# Designing a nanobody against a DUF6573 family protein

The surface this nanobody covers, on a DUF6573 family protein from Colwelliaceae, is made of helices, a short stretch of strand and the adjoining loops. It mixes aromatic, aliphatic and acidic side chains.

Target sequence: MDSELIDVSETAADVGYGFNTIGAPVFLTQKLWNLCVHWEQKNTDEQGFQEQNARLWDVLFICGTSLELNLQSFFNSMSHQYSILVIPRDGTSTAPVRAQLEASGNSEQGTLEIDLIDLVPNESEAW

Starting nanobody: DVQLQASGGGSVQAGGSLRLSCVASQNVFSKGAGGWYRQVPGSQRERVALISGLNLIYAGSVEGRFTISRDNAKNSIYLQMNNLKPEDSAVYYCRAFYKGHYWGQGTQVTVSS

Co-folded model of the target and the binder:
């Protein structure tokens, strides 16, 4: 499991909002990390400047603020879906797309896990 | 320890525009998030606009009229306020989110009819 989940609990606590209310450790899947968070110099050379910590903040900040507004729904289903605009780390993209994300509660382990469900075109360019 | 300096407030007639600025003593807006809040005496501060990376969030009452932006080279965020209304009158505060929460001092915006 270590190679598939990334512990981001410390940053989630700094964000606060719904993360503090739920109080569970927070993890990202490797797929979400690799496409929406991880960033190094070669990616800047190919796709333009970004910073890994800022990308992590986008994932968590939008989650935390929207979770806080939807806590009852989250506790009913143990799921919170949300989206962010991101330039994915794919070697080619230079314009934002919409990442559809899901935060899921694991009641047996007492954790939150956030996964990338899909990357879809920005709505302003789609019919 | 992060210090935030807000400026750009003032008095304007309804329909007018103002641009608020907030400069940070450290590079926090590029690494975390920033925002603008406002407060009328006797009420809690309310969220006006947030910026986190490529993502912008606005209060419904200001959407389409206000624009938040960021200049990472100047460690600054801005709030362009267009088509101002008397109900926009408040003390405006900038806020930073990075390894803690930080507030700037308020800047008064007064919109007269």
């Amino acid at each position: 499991m270590d190679s598939e989940l990334i512990d981001v609990s410390e940053t989630a606590a700094d964000v606060g909002y719904g993360f503090n209310t739920i109080g569970a450790p927070v993890f990202l899947t490797q797929k979400l990390w690799n496409l929406c968070v991880h960033w190094e110099q070669k990616n800047t050379d190919e796709q333009g400047f970004q910073e890994q910590n800022a990308r992590l903040w986008d994932v968590l900040f939008i989650c935390g603020t929207s979770l806080e507004l939807n806590l009852q729904s989250f506790f009913n289903s143990m799921s919170h879906q949300y989206s962010i605009l991101v330039i994915p780390r794919d070697g080619t993209s230079t314009a934002p797309v919409r990442a559809q994300l899901e935060a899921s509660g694991n009641s047996e382990q007492g954790t939150l896990e956030i996964d990338l469900i899909d990357l879809v075109p920005n709505e302003s360019e789609a019919w | 320890d992060v210090q935030l300096q807000a400026s750009g407030g003032g008095s304007v007639q309804a329909g007018g525009s103002l641009r608020l600025s907030c400069v940070a003593s450290q590079n926090v807006f590029s690494k975390g998030a920033g925002g603008w809040y406002r407060q009328v005496p006797g009420s809690q501060r309310e969220r006006v606009a947030l910026i986190s990376g490529l993502n912008l969030i606005y209060a419904g009452s200001v959407e389409g009229r206000f624009t938040i932006s960021r200049d990472n080279a100047k460690n600054s965020i801005y709030l362009q306020m267009n088509n101002l209304k008397p109900e926009d009158s408040a003390v405006y505060y900038c806020r930073a989110f990075y390894k803690g929460h930080y507030w700037g001092q308020g800047t008064q915006v007064t919109v007269s009819s």

All structures and binding effects here are computed, so however believable, none is a measurement. Numbering runs sequentially along each chain and follows no antibody scheme. Each step mutates the binder's running best, which is replaced only when a variant improves on it.

## CDR3 position 98

Step 1 is Y98H. The starting design has no reliable pose, so its Tyr98 has no known partners. In the prediction, the mutant looks like a wash. The smaller, more polar ring leaves the pose unresolved.

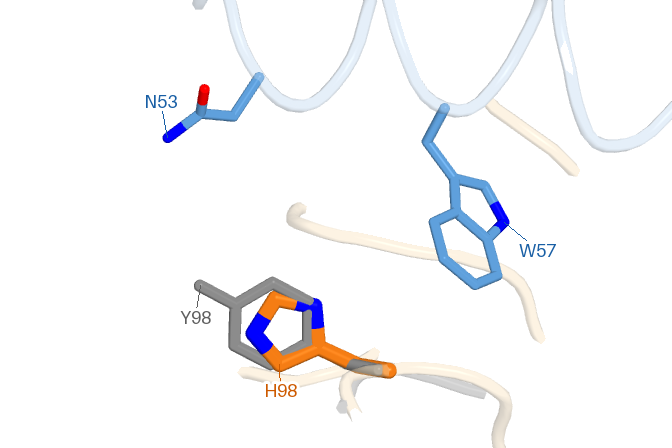
Y98H near target Asn53 and Trp57, with the old side chain in gray, the new one in orange and target residues in blue. These views use one predicted model apiece and draw its polar contacts as dashes; the text follows the consensus of the predictions, so the two can differ.

Step 2 tries Y98M on the same unplaced tyrosine. What it does, basically, is leave predicted binding as it was. A flexible hydrophobic chain does not settle the complex either, and the starting design stays.

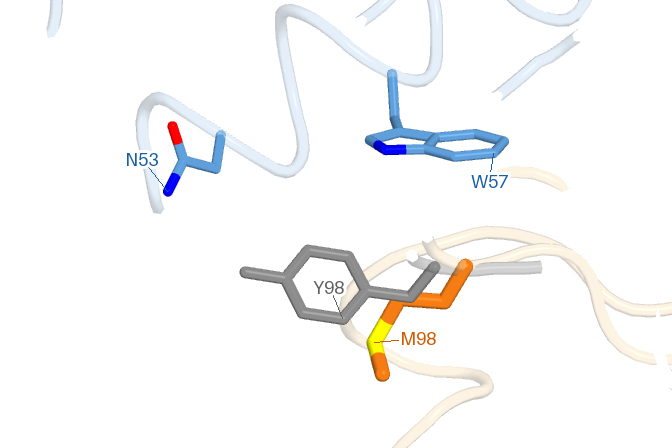
Y98M near target Asn53 and Trp57.

## CDR2 and neighboring CDR1

Step 3 combines S52V and L54I, at CDR2 positions that have no assignable contacts. This variant is predicted to perform better and becomes the running best. A defined pose appears, with Val52 against the target's helical Asp58, Phe61 and Ile62, and Ile54 against its Leu85, Val86 and Pro96. Both branched side chains plausibly suit these largely hydrophobic patches, though the credit cannot be divided.

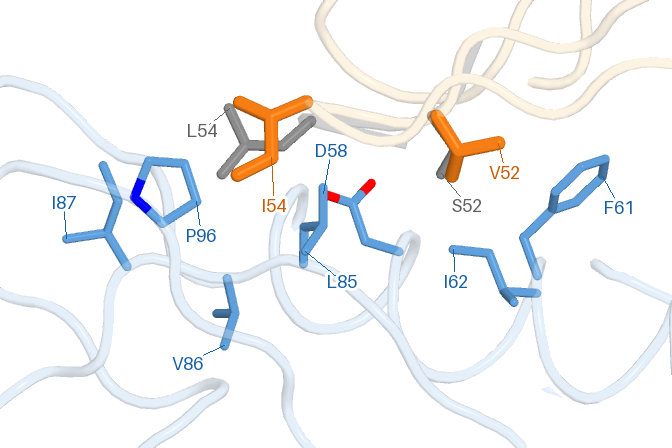
S52V and L54I with target Asp58, Phe61, Ile62, Leu85, Val86, Ile87 and Pro96.

Step 4, V52I, lengthens the valine that rests on target Asp58, Phe61 and Ile62. With it in place, the modelled binder holds the target far worse. The pose is no longer dependable, suggesting that the site has no room for an extra carbon.

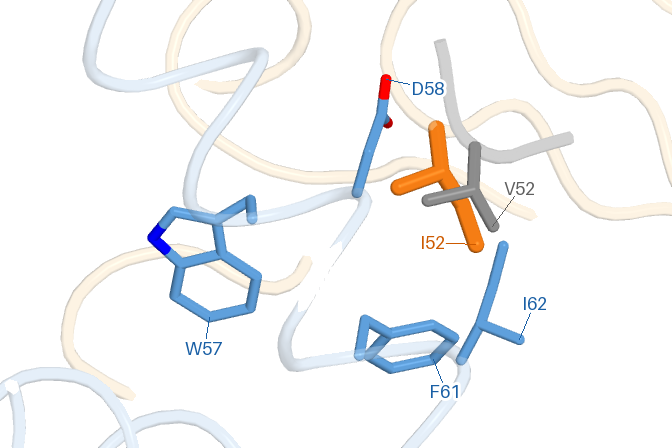
V52I with target Trp57, Asp58, Phe61 and Ile62.

Step 5 is N55M. Binder Asn55 lies against target Ile62, Ile84 and Leu85 and hydrogen-bonds to the Leu85 backbone. The mutation is expected to weaken the complex greatly, and no clear pose remains. Methionine matches the hydrophobic surroundings, but it probably cannot replace a polar side chain at the strand's backbone.

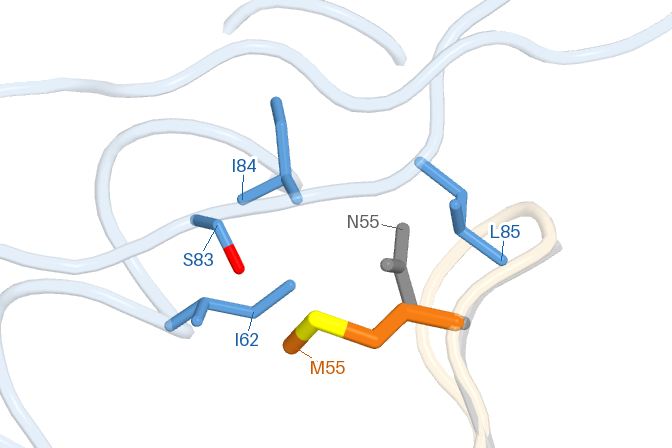
N55M overlaid on the earlier design's pose, with target Ile62, Ser83, Ile84 and Leu85.

Step 6, A33V, enlarges a CDR1 alanine that touches target Phe61. The variant should bind far less tightly than the running best. Its placement becomes uncertain, perhaps because the branch holds the loop away from the aromatic ring.

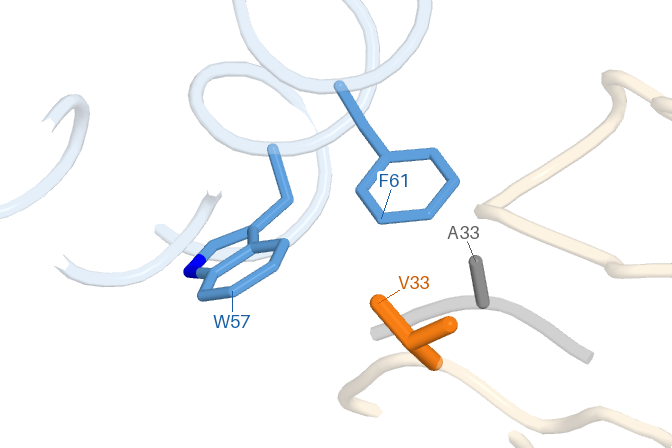
A33V with target Trp57 and Phe61.

## Across the three loops

Step 7 is Y98S, replacing a tyrosine that has no lasting contact in the current pose. The mutant looks like an improvement in the model and is carried forward. Ser98 only grazes target Asp14 and Trp57, so contacts hardly explain the gain. Shedding bulk may help CDR3 settle, although the earlier histidine and methionine, tried before any pose existed, offer no fair comparison.

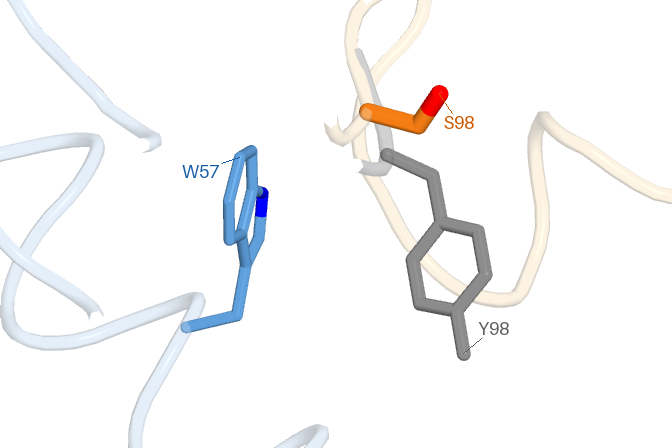
Y98S beside target Trp57.

Step 8 pairs A33G with F97L. Binder Ala33 touches target Phe61, while binder Phe97 sits against target Tyr17 and Phe61. Together the mutations sharply reduce predicted binding, and the pose dissolves. Both remove material next to Phe61, so either could be responsible.

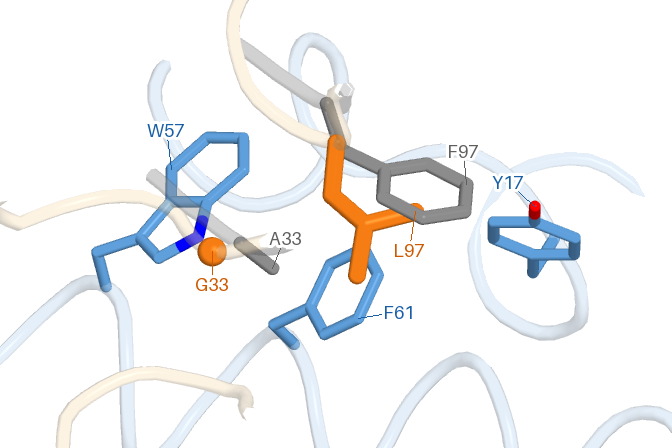
A33G and F97L overlaid on the earlier design's pose, with target Tyr17, Trp57 and Phe61.

Step 9 restores two starting residues with I54L and S98Y. Here Ile54 contacts target Leu85 and Pro96, and Ser98 skims target Asp14 and Trp57. The variant is predicted to perform worse than the running best. Leu54 still reaches target Leu85, Val86 and Pro96, Tyr98 brushes target Trp57, and the binder's Gly53 backbone gains a hydrogen bond to target Asp58. The contacts do not explain the decline, but step 7 suggests that the tyrosine contributes.

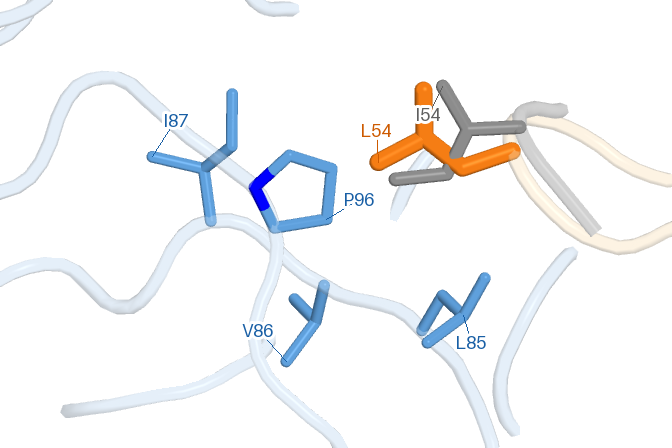
I54L with target Leu85, Val86, Ile87 and Pro96.

Step 10 joins A33G and I54L, changing the residues that meet target Phe61 and target Leu85 and Pro96, respectively. The binder plausibly binds far worse, with no trustworthy pose in the prediction. Leu54 allowed a pose in step 9, so suspicion falls on Gly33, which loses a methyl and loosens the backbone. It is never tested alone, however.

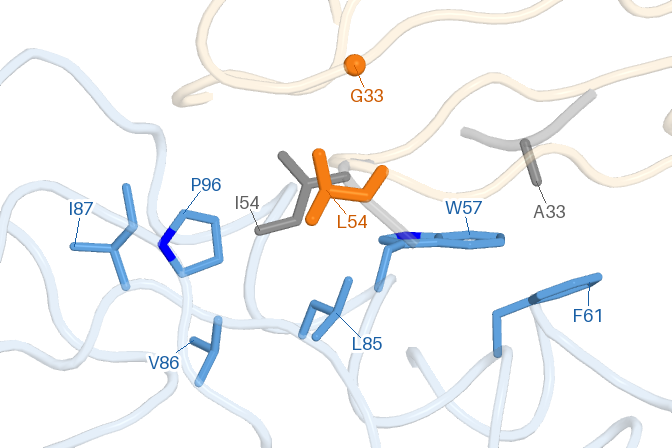
A33G and I54L with target Trp57, Phe61, Leu85, Val86, Ile87 and Pro96.

Step 11, N55E, puts a charge where asparagine meets target Ile62, Ile84 and the Leu85 backbone. It is expected to strengthen the complex and enters the running best. Glu55 keeps the backbone hydrogen bond, lies against target Asp58, Ile84 and Leu85, and forms a salt bridge with target Arg98. Elsewhere, the binder's Lys31 backbone hydrogen-bonds to target Asn53 and Trp57, and Val52 reaches that tryptophan. These gains apparently outweigh the like charge of Asp58 nearby.

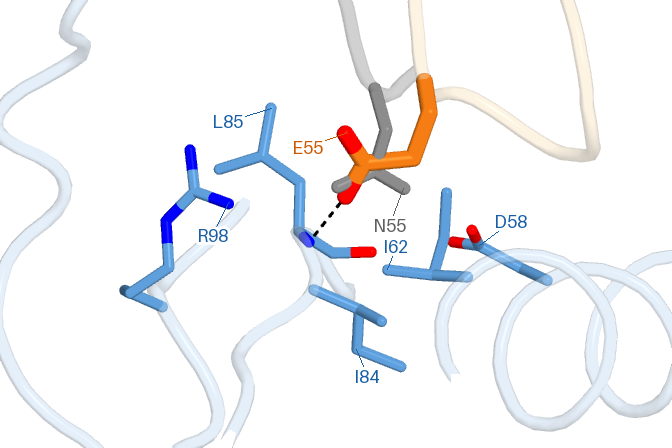
N55E with target Asp58, Ile62, Ile84, Leu85 and Arg98.

Step 12 combines S30L and S98G. Binder Ser30 lightly touches target Glu51 and Ala54, as Ser98 does target Asp14 and Trp57. The variant should bind much less tightly, and it cannot be placed reliably. Such faint contacts explain little. Added bulk in CDR1 or added flexibility in CDR3 could be the cause.

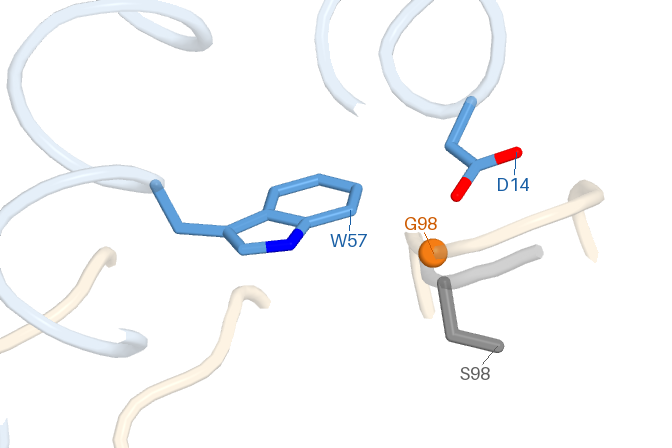
S98G overlaid on the earlier design's pose, with target Asp14 and Trp57.

## CDR2 and the aromatic face

Step 13 brings E55N and L56A. Glu55 bridges to target Arg98 and bonds to the Leu85 backbone while sitting near Asp58, whereas Leu56 has no persistent partner. The mutant looks like a large improvement in the model and becomes the running best. Asn55 keeps the backbone bond, touches target Ile62 and Leu85, and hydrogen-bonds to Asp58 where glutamate faced a like charge. Binder Ala33 now meets target Trp57, framework Tyr37 bonds to target Tyr17, and the Ile54 backbone bonds to target Asp58.

This design differs from that of step 7 only by L56A, which therefore accounts for the advance over it. Ala56 has no steady contact either, so it may act through the shape of CDR2.

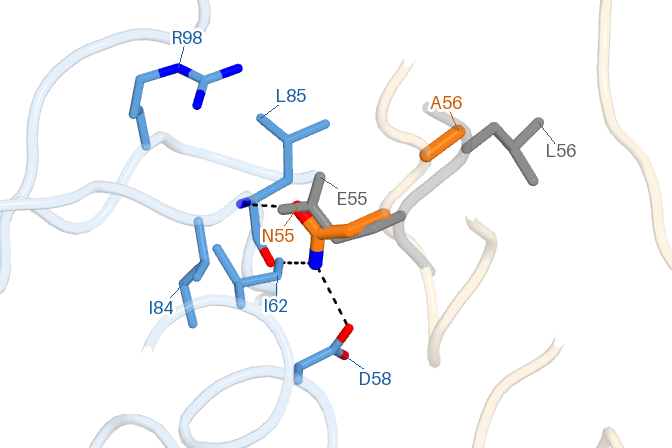
E55N and L56A with target Asp58, Ile62, Ile84, Leu85 and Arg98.

Step 14 is V52K, at the valine now nestled among target Trp57, Asp58, Phe61 and Ile62. It cuts predicted binding drastically and leaves no credible pose. Lysine might seem a partner for Asp58, but a long charged chain probably fits poorly where even isoleucine is not tolerated.

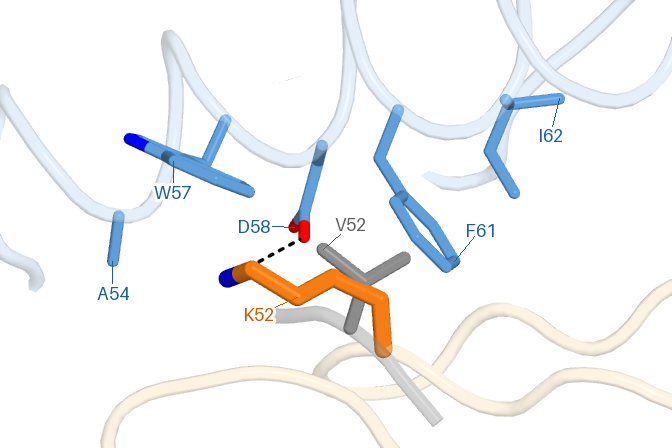
V52K with target Ala54, Trp57, Asp58, Phe61 and Ile62.

Step 15 pairs A33M with R95L. Ala33 rests on target Trp57 and Phe61, and Arg95 hydrogen-bonds to target Tyr17. The variant is predicted to perform far worse, with its pose unresolved. Methionine may crowd the rings, as valine seems to, and leucine cannot supply the hydrogen bond. The two effects cannot be separated.

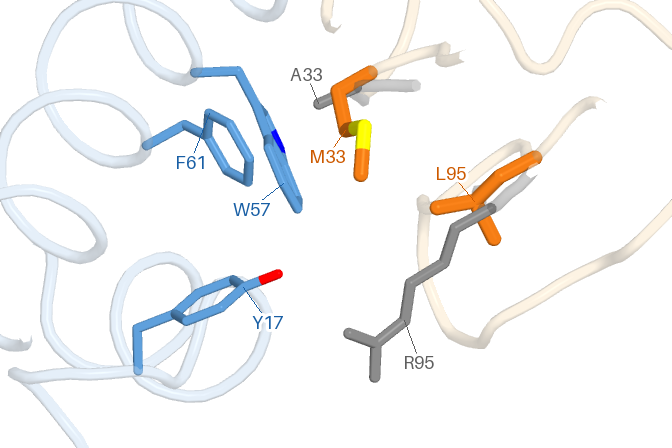
A33M and R95L with target Tyr17, Trp57 and Phe61.

## The edges of CDR2 and CDR3

Step 16 combines G53S and K99R. Gly53 just reaches target Ala54 and Asp58, while Lys99 forms salt bridges with target Glu10 and Asp14. The modelled binder holds the target about as well as before, so neither mutation is kept. Ser53 sits against Ala54 and hydrogen-bonds to Asp58, but Arg99 merely grazes Asp14. A gain and a loss may cancel, or both may be minor.

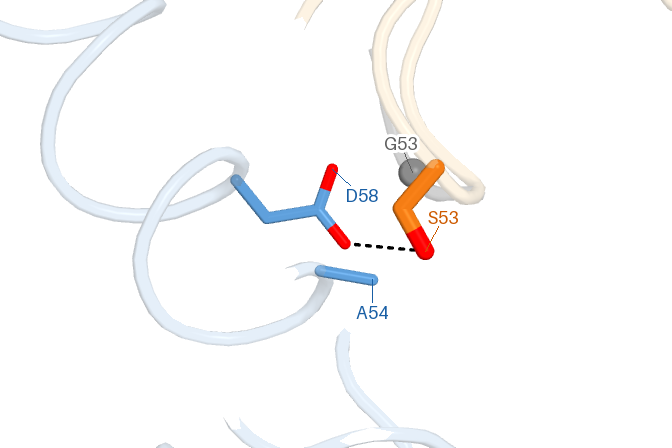
G53S with target Ala54 and Asp58.

Step 17, I57G, removes a binder side chain that leans on target Ile62. It is expected to leave the strength of the complex about unchanged and is not adopted. Gly57 makes no stable contact, and binder Lys99 loses its bridge to target Glu10. Both interactions seem dispensable.

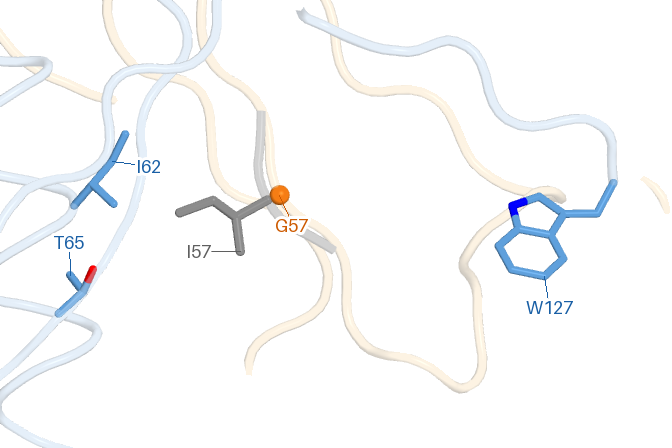
I57G with target Ile62, Thr65 and Trp127.

Step 18 is K99L, replacing the lysine paired with target Glu10 and Asp14. The variant should bind less tightly than the running best. Leu99 only brushes Asp14. Since the arginine variant holds its ground, positive charge near this acidic patch may matter more than any particular salt bridge.

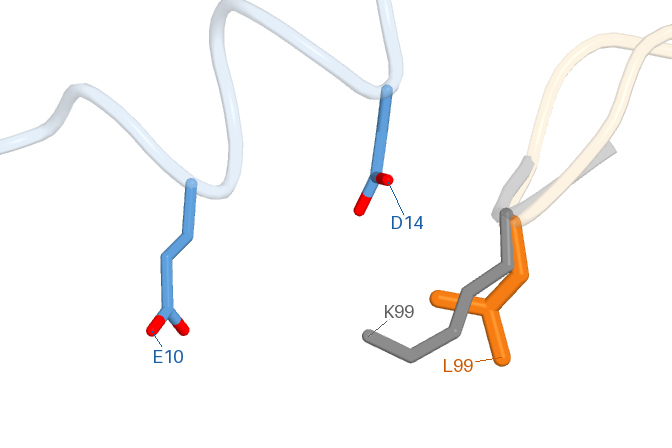
K99L with target Glu10 and Asp14.

## The whole interface

The best design overall comes from step 13. It carries S52V, L54I, L56A and Y98S, with Asn55 restored. It has a well-defined computed interface and is predicted to bind far better than the start.

Final nanobody: DVQLQASGGGSVQAGGSLRLSCVASQNVFSKGAGGWYRQVPGSQRERVALIVGINAIYAGSVEGRFTISRDNAKNSIYLQMNNLKPEDSAVYYCRAFSKGHYWGQGTQVTVSS

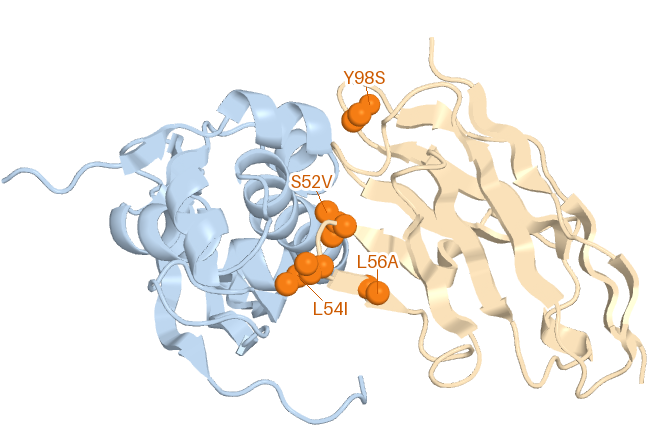
The final complex, with the target in pale blue, the binder in pale orange and side chains that differ from the start as orange spheres.

The predictions favor a close hydrophobic fit around target Trp57, Phe61 and Ile62, supplied by binder Ala33, Val52 and Phe97 with Leu50 alongside. Position 33 does best as alanine and position 52 as valine. Along the target's strand, they favor a branched hydrophobic residue at 54, against Leu85, Val86 and Pro96, and a polar one at 55 that can bond to the Leu85 backbone. Asparagine and glutamate both do so, though only asparagine is tested with Ala56.

Around this core, the preferred design has hydrogen bonds from binder Tyr37 and Arg95 to target Tyr17, from the Lys31 backbone to target Asn53 and Trp57, and from His101 to the backbone of target Asp14 and Val15. Positive charge at 99 suits target Glu10 and Asp14. Small residues are favored at 56 and 98 despite making little or no contact, while 57 tolerates losing its side chain.

The predictions argue against extra bulk at 33 or 52, and against hydrophobic replacements at 55 or 99. Glycine at 33 or 98 is also suspect, although that evidence comes only from paired mutations.